The target was a polyketide cyclase from Mycobacterium.

Target sequence: MHELVVDENLPATARAVGIAEREMAVSAEQLFAAFEDEAWWPKWVPGMRETTWTSPKPFANGTTRTVKMLGGHRIDEVFWAWEPNRRIAFSIAAVSIGWLSSFTEVYDVTPLSPGRCKLRWTLAARFSGRLAVIEPGYARTLPMSQKRLLRKLERATQELARSA

Starting minibinder sequence: MKTIEELLKELRKLAREYDEADDDFDDEDEEEIDYEIADVMRQLAAHYGVSPETFDRQGIPMLPFFIPLLKNDDFAFYFAKGLKEFNN

Every structure and every binding outcome described here was predicted by computation, and none was measured.

The first variant, R57Q in helix 3 of the binder, was predicted to be neutral. The arginine had only grazed the target's H73 and S96, and the glutamine did much the same, also brushing I97. The starting design stayed in place.

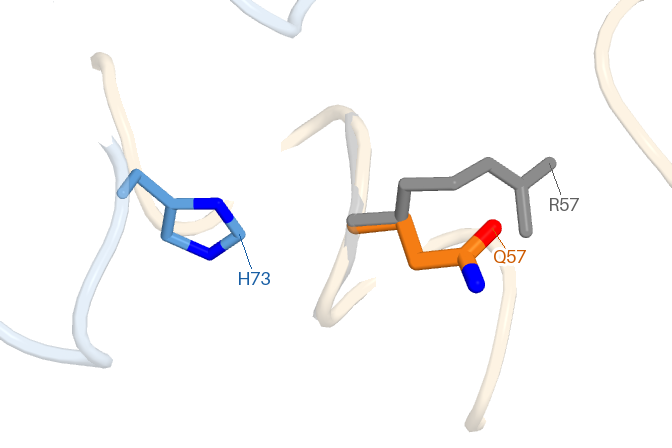
R57Q beside target H73, with the old side chain in gray, the new one in orange and target residues in blue. Throughout, dashed lines are the polar contacts of just the one model drawn; only those that persist from model to model count as bonds in the text.

D23L, in helix 1, was predicted to bind about as well as the start and was not kept. The aspartate had formed salt bridges with the target's R148 and R151, plus a backbone hydrogen bond to R151. Leucine only skimmed both arginines, which suggests that these polar links were dispensable while the neighboring acidic residues remained.

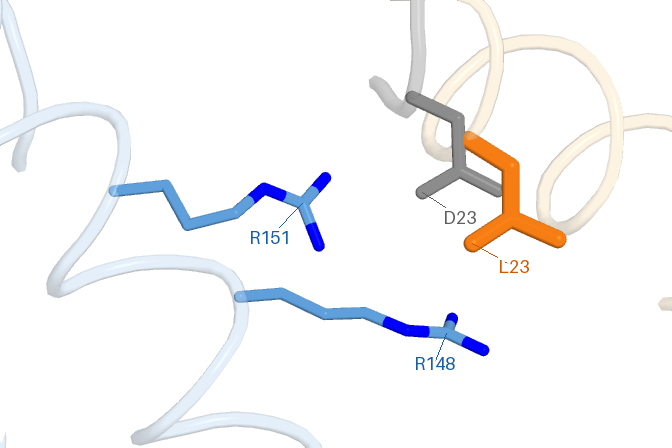
D23L with target R148 and R151.

With F66V, in helix 3, the binder was predicted to bind far more weakly. The phenylalanine had nestled among the target's W99, F127, I134 and Y138, whereas valine reached only Y138. The binder's Q58 and M62 also lost contacts with target S96 and I97, respectively. A small, branched side chain probably could not fill this largely aromatic pocket.

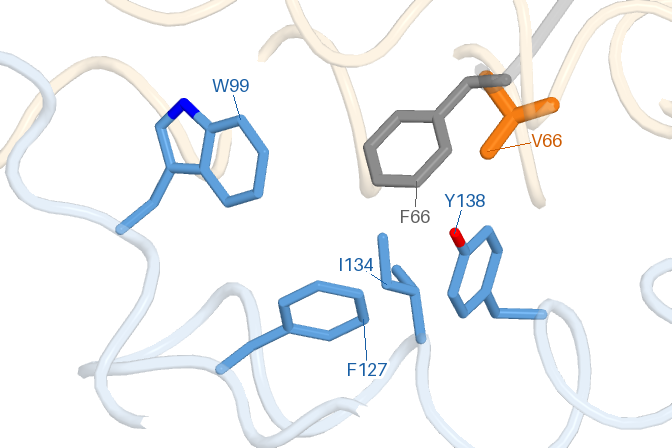
F66V among target W99, F127, I134 and Y138.

F86L, near the end of helix 4, made a much poorer predicted binder. The phenylalanine had rested against the target's G98 and W99, and the variant could not be placed on the target with confidence. Leucine is also hydrophobic, so the size or flat face of the ring may have been what mattered.

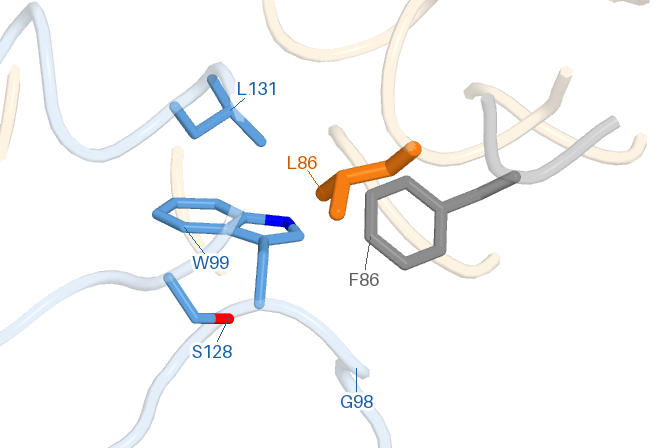
F86L, overlaid on the earlier design's pose, with target G98, W99, S128 and L131.

The next variant combined D19Y/D27W/Y35I across helices 1 and 2, and was predicted to be strongly deleterious. D19 and D27 gave up salt bridges to the target's R148 and R155, and the new aromatic rings leaned on target M144 and K152 instead. The binder's Y35 had hydrogen-bonded to target R49 and touched L70, while isoleucine found no stable partner. The loss of charge pairing is a plausible cause, but no single mutation could be blamed.

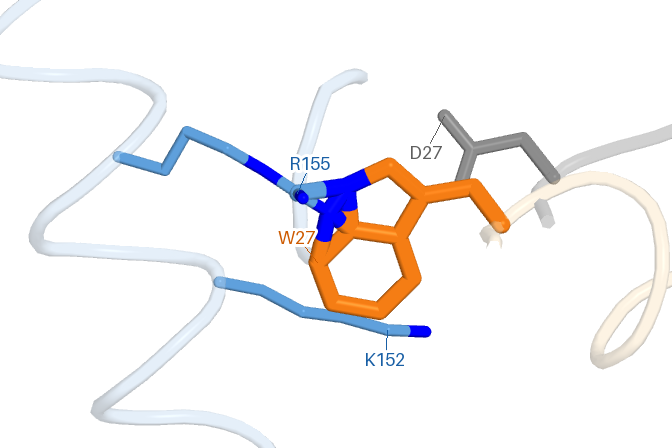
D27W with target K152 and R155.

G82M, in helix 4, was predicted to diminish binding sharply. Methionine made fuller contact with the target's L131 than glycine had, but the binder shifted. Its F65 gained contacts with target W99, F103 and Y138, while its D56 and Q58 lost hydrogen bonds to target H73 and S96. There was probably too little room for a long side chain in the original pose.

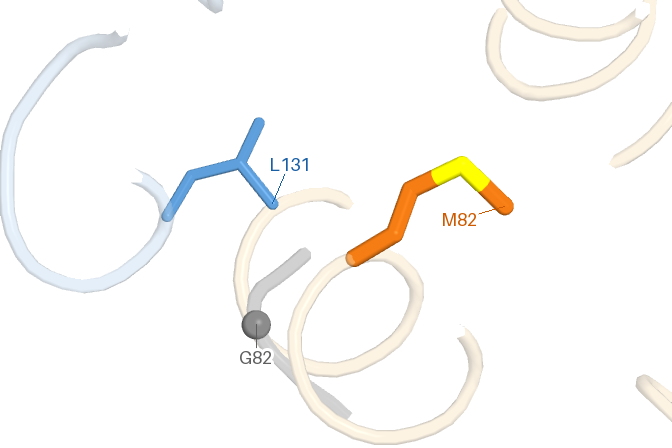
G82M next to target L131.

The helix 3 variant Q58Y was predicted to bind far worse. Glutamine had hydrogen-bonded to the backbone of the target's S96 and G98, lain against I97 and made a backbone hydrogen bond to W99. With tyrosine, no reliable pose emerged. A rigid ring presumably could not stand in for a slender amide along this target loop.

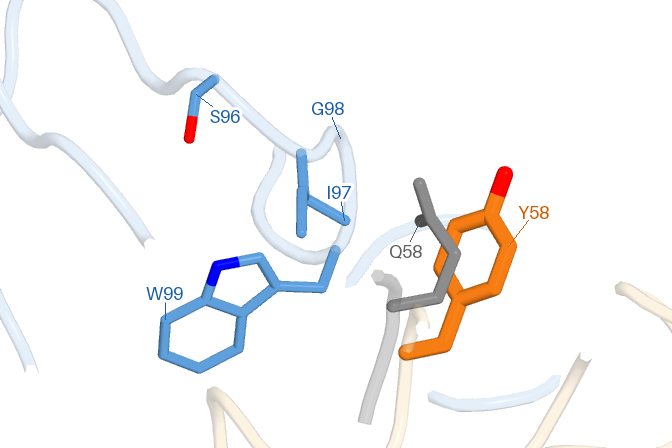
Q58Y along target S96, I97, G98 and W99.

Y78K, in helix 4, was predicted to be beneficial, and this variant became the best design so far. Tyrosine and lysine both lay against the target's V133, a contact that the hydrocarbon stretch of lysine can supply. The contacts did not explain the gain. Subsequent variants carried Y78K.

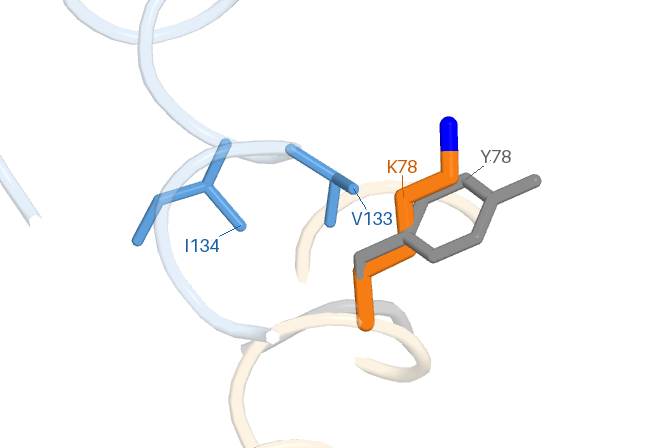
Y78K with target V133 and I134.

Adding P61W in helix 3 gave a far poorer predicted binder. Proline had sat against the target's H73 and I97, but tryptophan held no lasting contact. The binder's P64 came away from target G47, and its F65 from target V45 and M69, although helix 4 picked up contacts with target R130 and L131. The bulky indole seems to have been too much for this site.

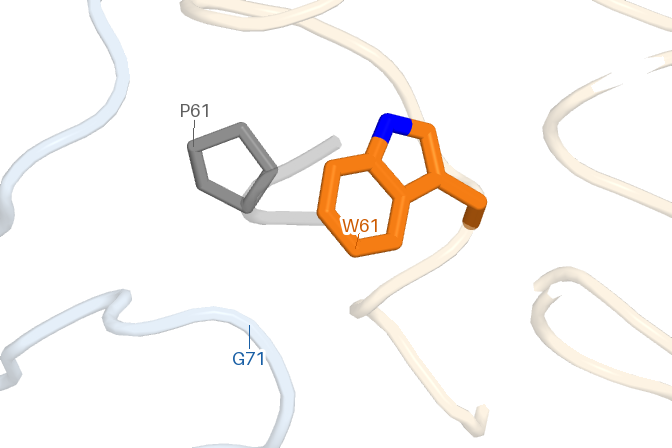
P61W near target G71, with the old binder overlaid on the new pose.

For F79Y, in helix 4, the predicted effect was neutral, and the mutation was left behind. Phenylalanine had contacted the target's W99, and tyrosine kept that contact while also reaching L131 and I134. The position apparently tolerated a hydroxyl when the aromatic ring was preserved.

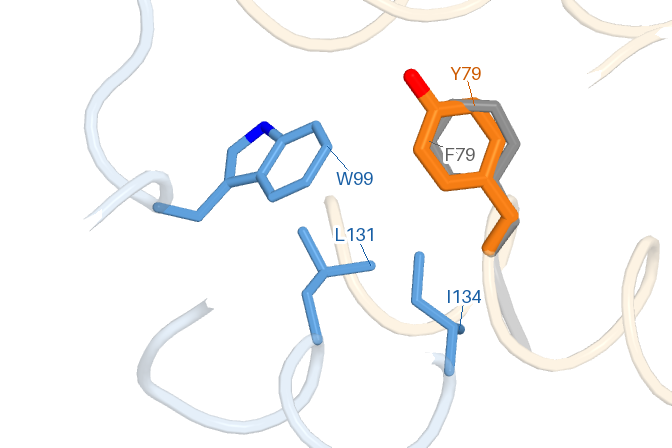
F79Y with target W99, L131 and I134.

L69A, in helix 3, was predicted to boost binding, and it joined Y78K in the best design so far. Leucine had touched the target's Y138 and T141, and alanine retained only T141. The binder's K71 also came close to target R148, a pairing of like charges. Neither change accounts for the improvement, though a smaller side chain may have eased crowding.

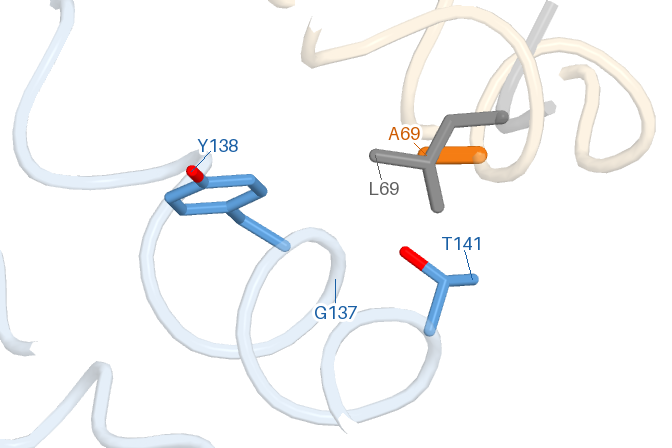
L69A facing target G137, Y138 and T141.

One position away, P68T was predicted to be highly deleterious. Proline had lightly brushed the target's T141 and S145, whereas threonine pressed against T141 and M144 and hydrogen-bonded to S145. But the pose moved, and the binder's D22 and D23 lost their salt bridges to target K152 and R148. The local gains probably came at the expense of the wider fit.

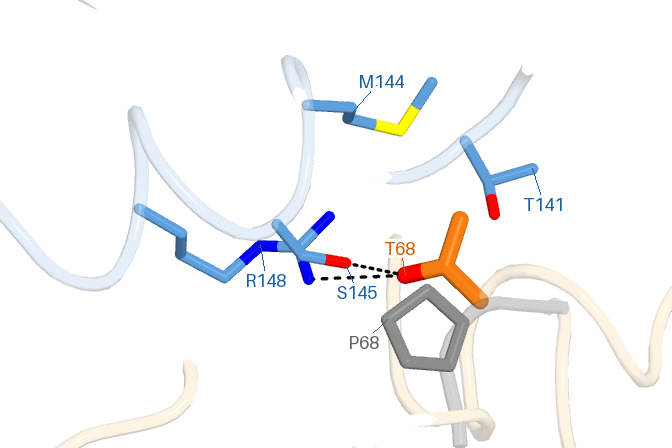
P68T with target T141, M144, S145 and R148.

F77I, in helix 4, was predicted to bind neither better nor worse, so the best design so far was unchanged. That fit its location, since neither phenylalanine nor isoleucine made consistent contact with the target.

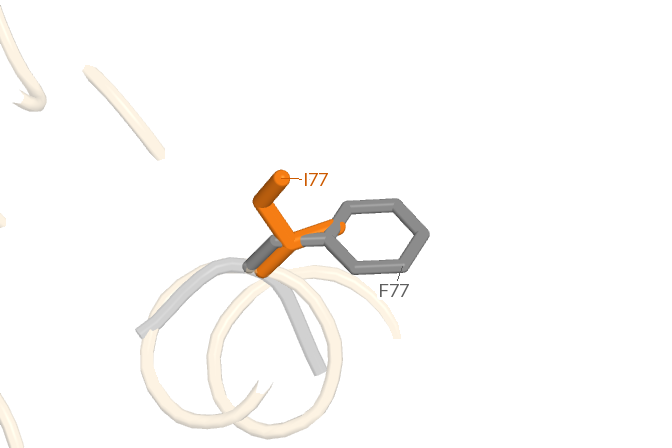
F77I, with no target residue near enough to be drawn.

The combination D56G/N72W/F86M was predicted to bind much more weakly. D56, in helix 3, had made a backbone hydrogen bond to the target's H73, and F86 had covered target G98 and W99. The binder's loop residue N72 had no regular partner. The variant's placement was too uncertain to assign new contacts. Losing the F86 ring would fit the result for F86L, but the other two mutations may also have contributed.

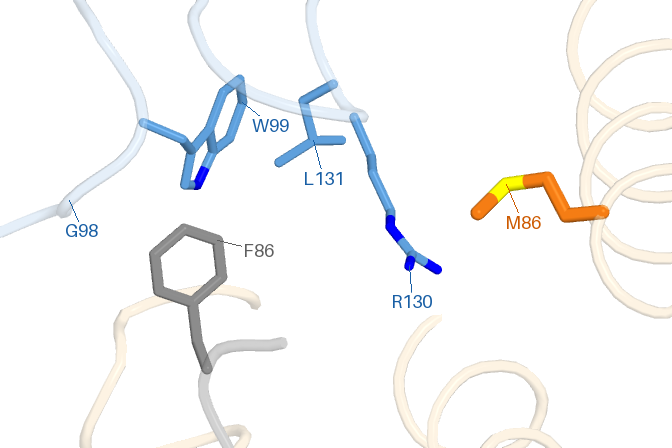
F86M, overlaid on the earlier design's pose, with target G98, W99, R130 and L131.

The charge reversal E85K, in helix 4, was predicted to be neutral and was not adopted. In the best design so far, the glutamate formed a salt bridge with the target's R130, and lysine put no stable contact in its place. As with D23L, a salt bridge appeared to contribute little.

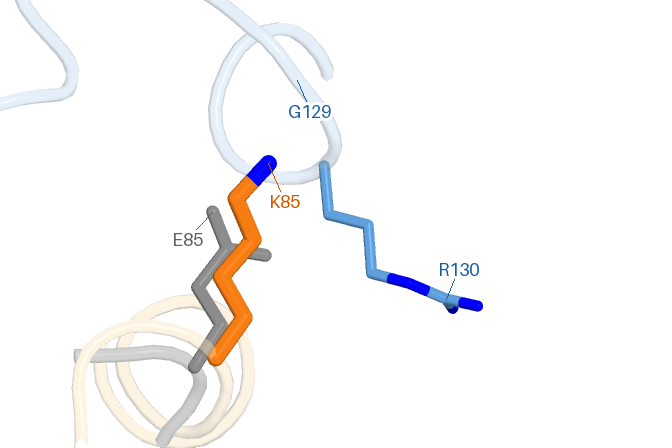
E85K near target G129 and R130.

F79Q was predicted to diminish binding greatly. It removed the helix 4 ring that had lain against the target's W99, and the variant had no dependable binding pose. Since tyrosine had been tolerated here, the likely problem was the loss of a broad nonpolar face against the tryptophan.

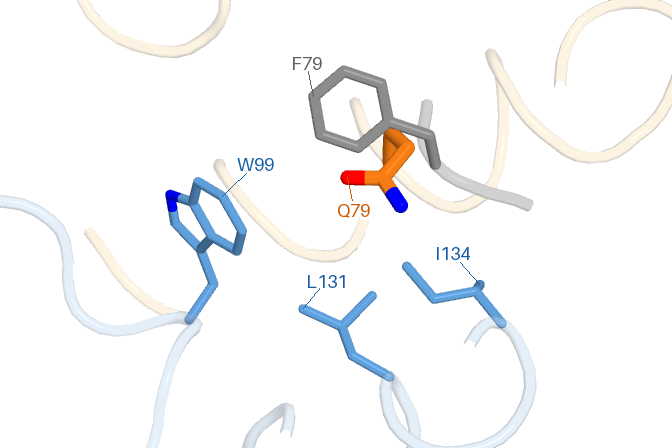
F79Q with target W99, L131 and I134.

At the same position, F79D yielded a far poorer predicted binder. Again the ring that met target W99 was gone, and the complex could not be modelled confidently. Aspartate is short and charged, and would probably be costly to bury against this hydrophobic patch. F79 stayed.

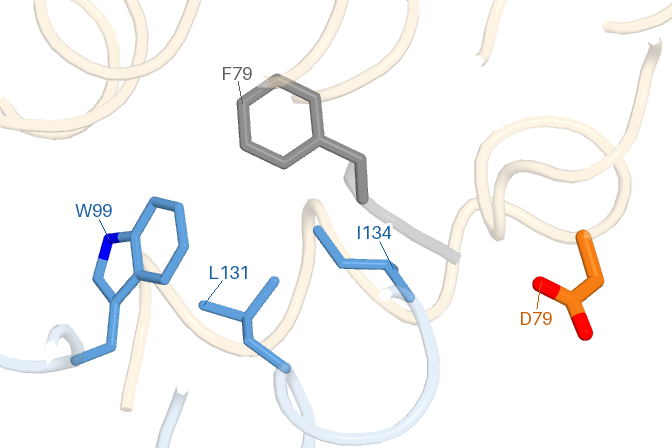
F79D, overlaid on the earlier design's pose, with target W99, L131 and I134.

D29R/P61L/F77I was predicted to bind more tightly than the best design so far, and all three mutations were kept. Position 29, in helix 2, and position 77 had no persistent target contact before or after. Leucine at 61 preserved proline's contacts with the target's H73 and I97 and added I75. Elsewhere, the binder's Y35 regained its hydrogen bond to target R49 and its contact with L70, the binder's I60 also met L70, and its M62 lost target I97. P61L is a tempting explanation, as leucine could extend the hydrophobic contact without the bulk of tryptophan, and F77I alone had been neutral. Still, neither P61L nor D29R was tested alone, so the credit belongs to the combination.

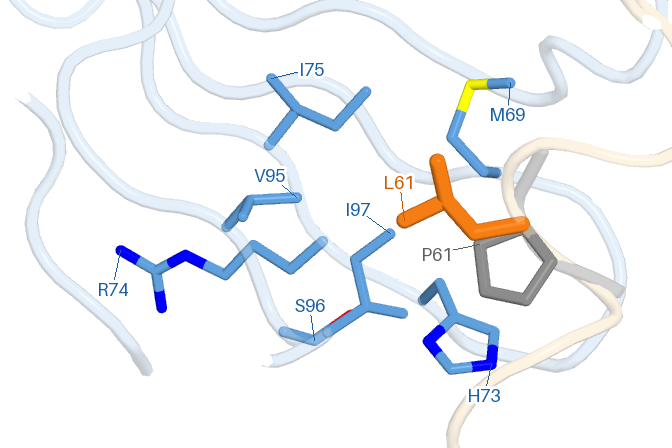
P61L among target M69, H73, R74, I75, V95, S96 and I97.

That variant was the best overall. It differed from the start by D29R/P61L/L69A/F77I/Y78K and was predicted to bind far better, with a confidently modelled interface.

Final sequence: MKTIEELLKELRKLAREYDEADDDFDDEREEEIDYEIADVMRQLAAHYGVSPETFDRQGILMLPFFIPALKNDDFAIKFAKGLKEFNN

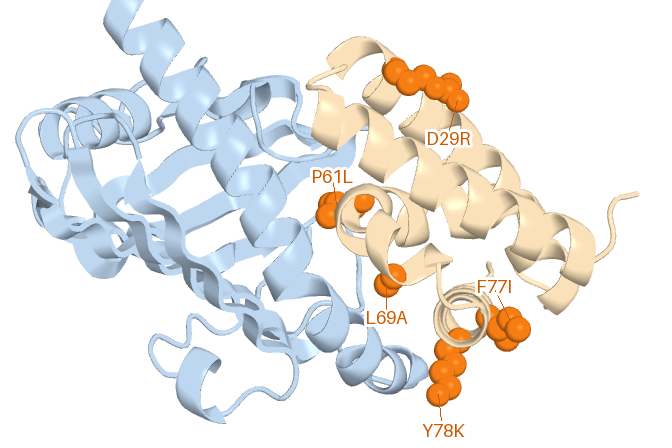
The final complex, with the target in pale blue, the binder in pale orange and the side chains that differ from the start as orange spheres.

For this target, the predictions favored a hydrophobic face on binder helices 3 and 4, gathered around the target's W99. That meant aromatic rings at binder positions 66, 79 and 86, with either phenylalanine or tyrosine at 79, and glutamine at 58 to hydrogen-bond to the target's loop backbone. The binder's M62, F65, F75 and L83 added to this face but were never varied. Alanine was favored at 69 and lysine at 78, and leucine at 61 was part of a favorable combination.

Acidic residues in binder helices 1 and 2 paired with the target's R148, R151 and K152 and with R155. The binder's D23 could be replaced at little predicted cost, whereas changing D19, D27 and Y35 together was strongly disfavored. The predictions also argued against trading the key rings for smaller or nonaromatic side chains, and against tyrosine at 58, tryptophan at 61, threonine at 68 and methionine at 82. The last two gained local contacts while shifting the whole binder, so a new contact was best judged by what became of the rest of the interface.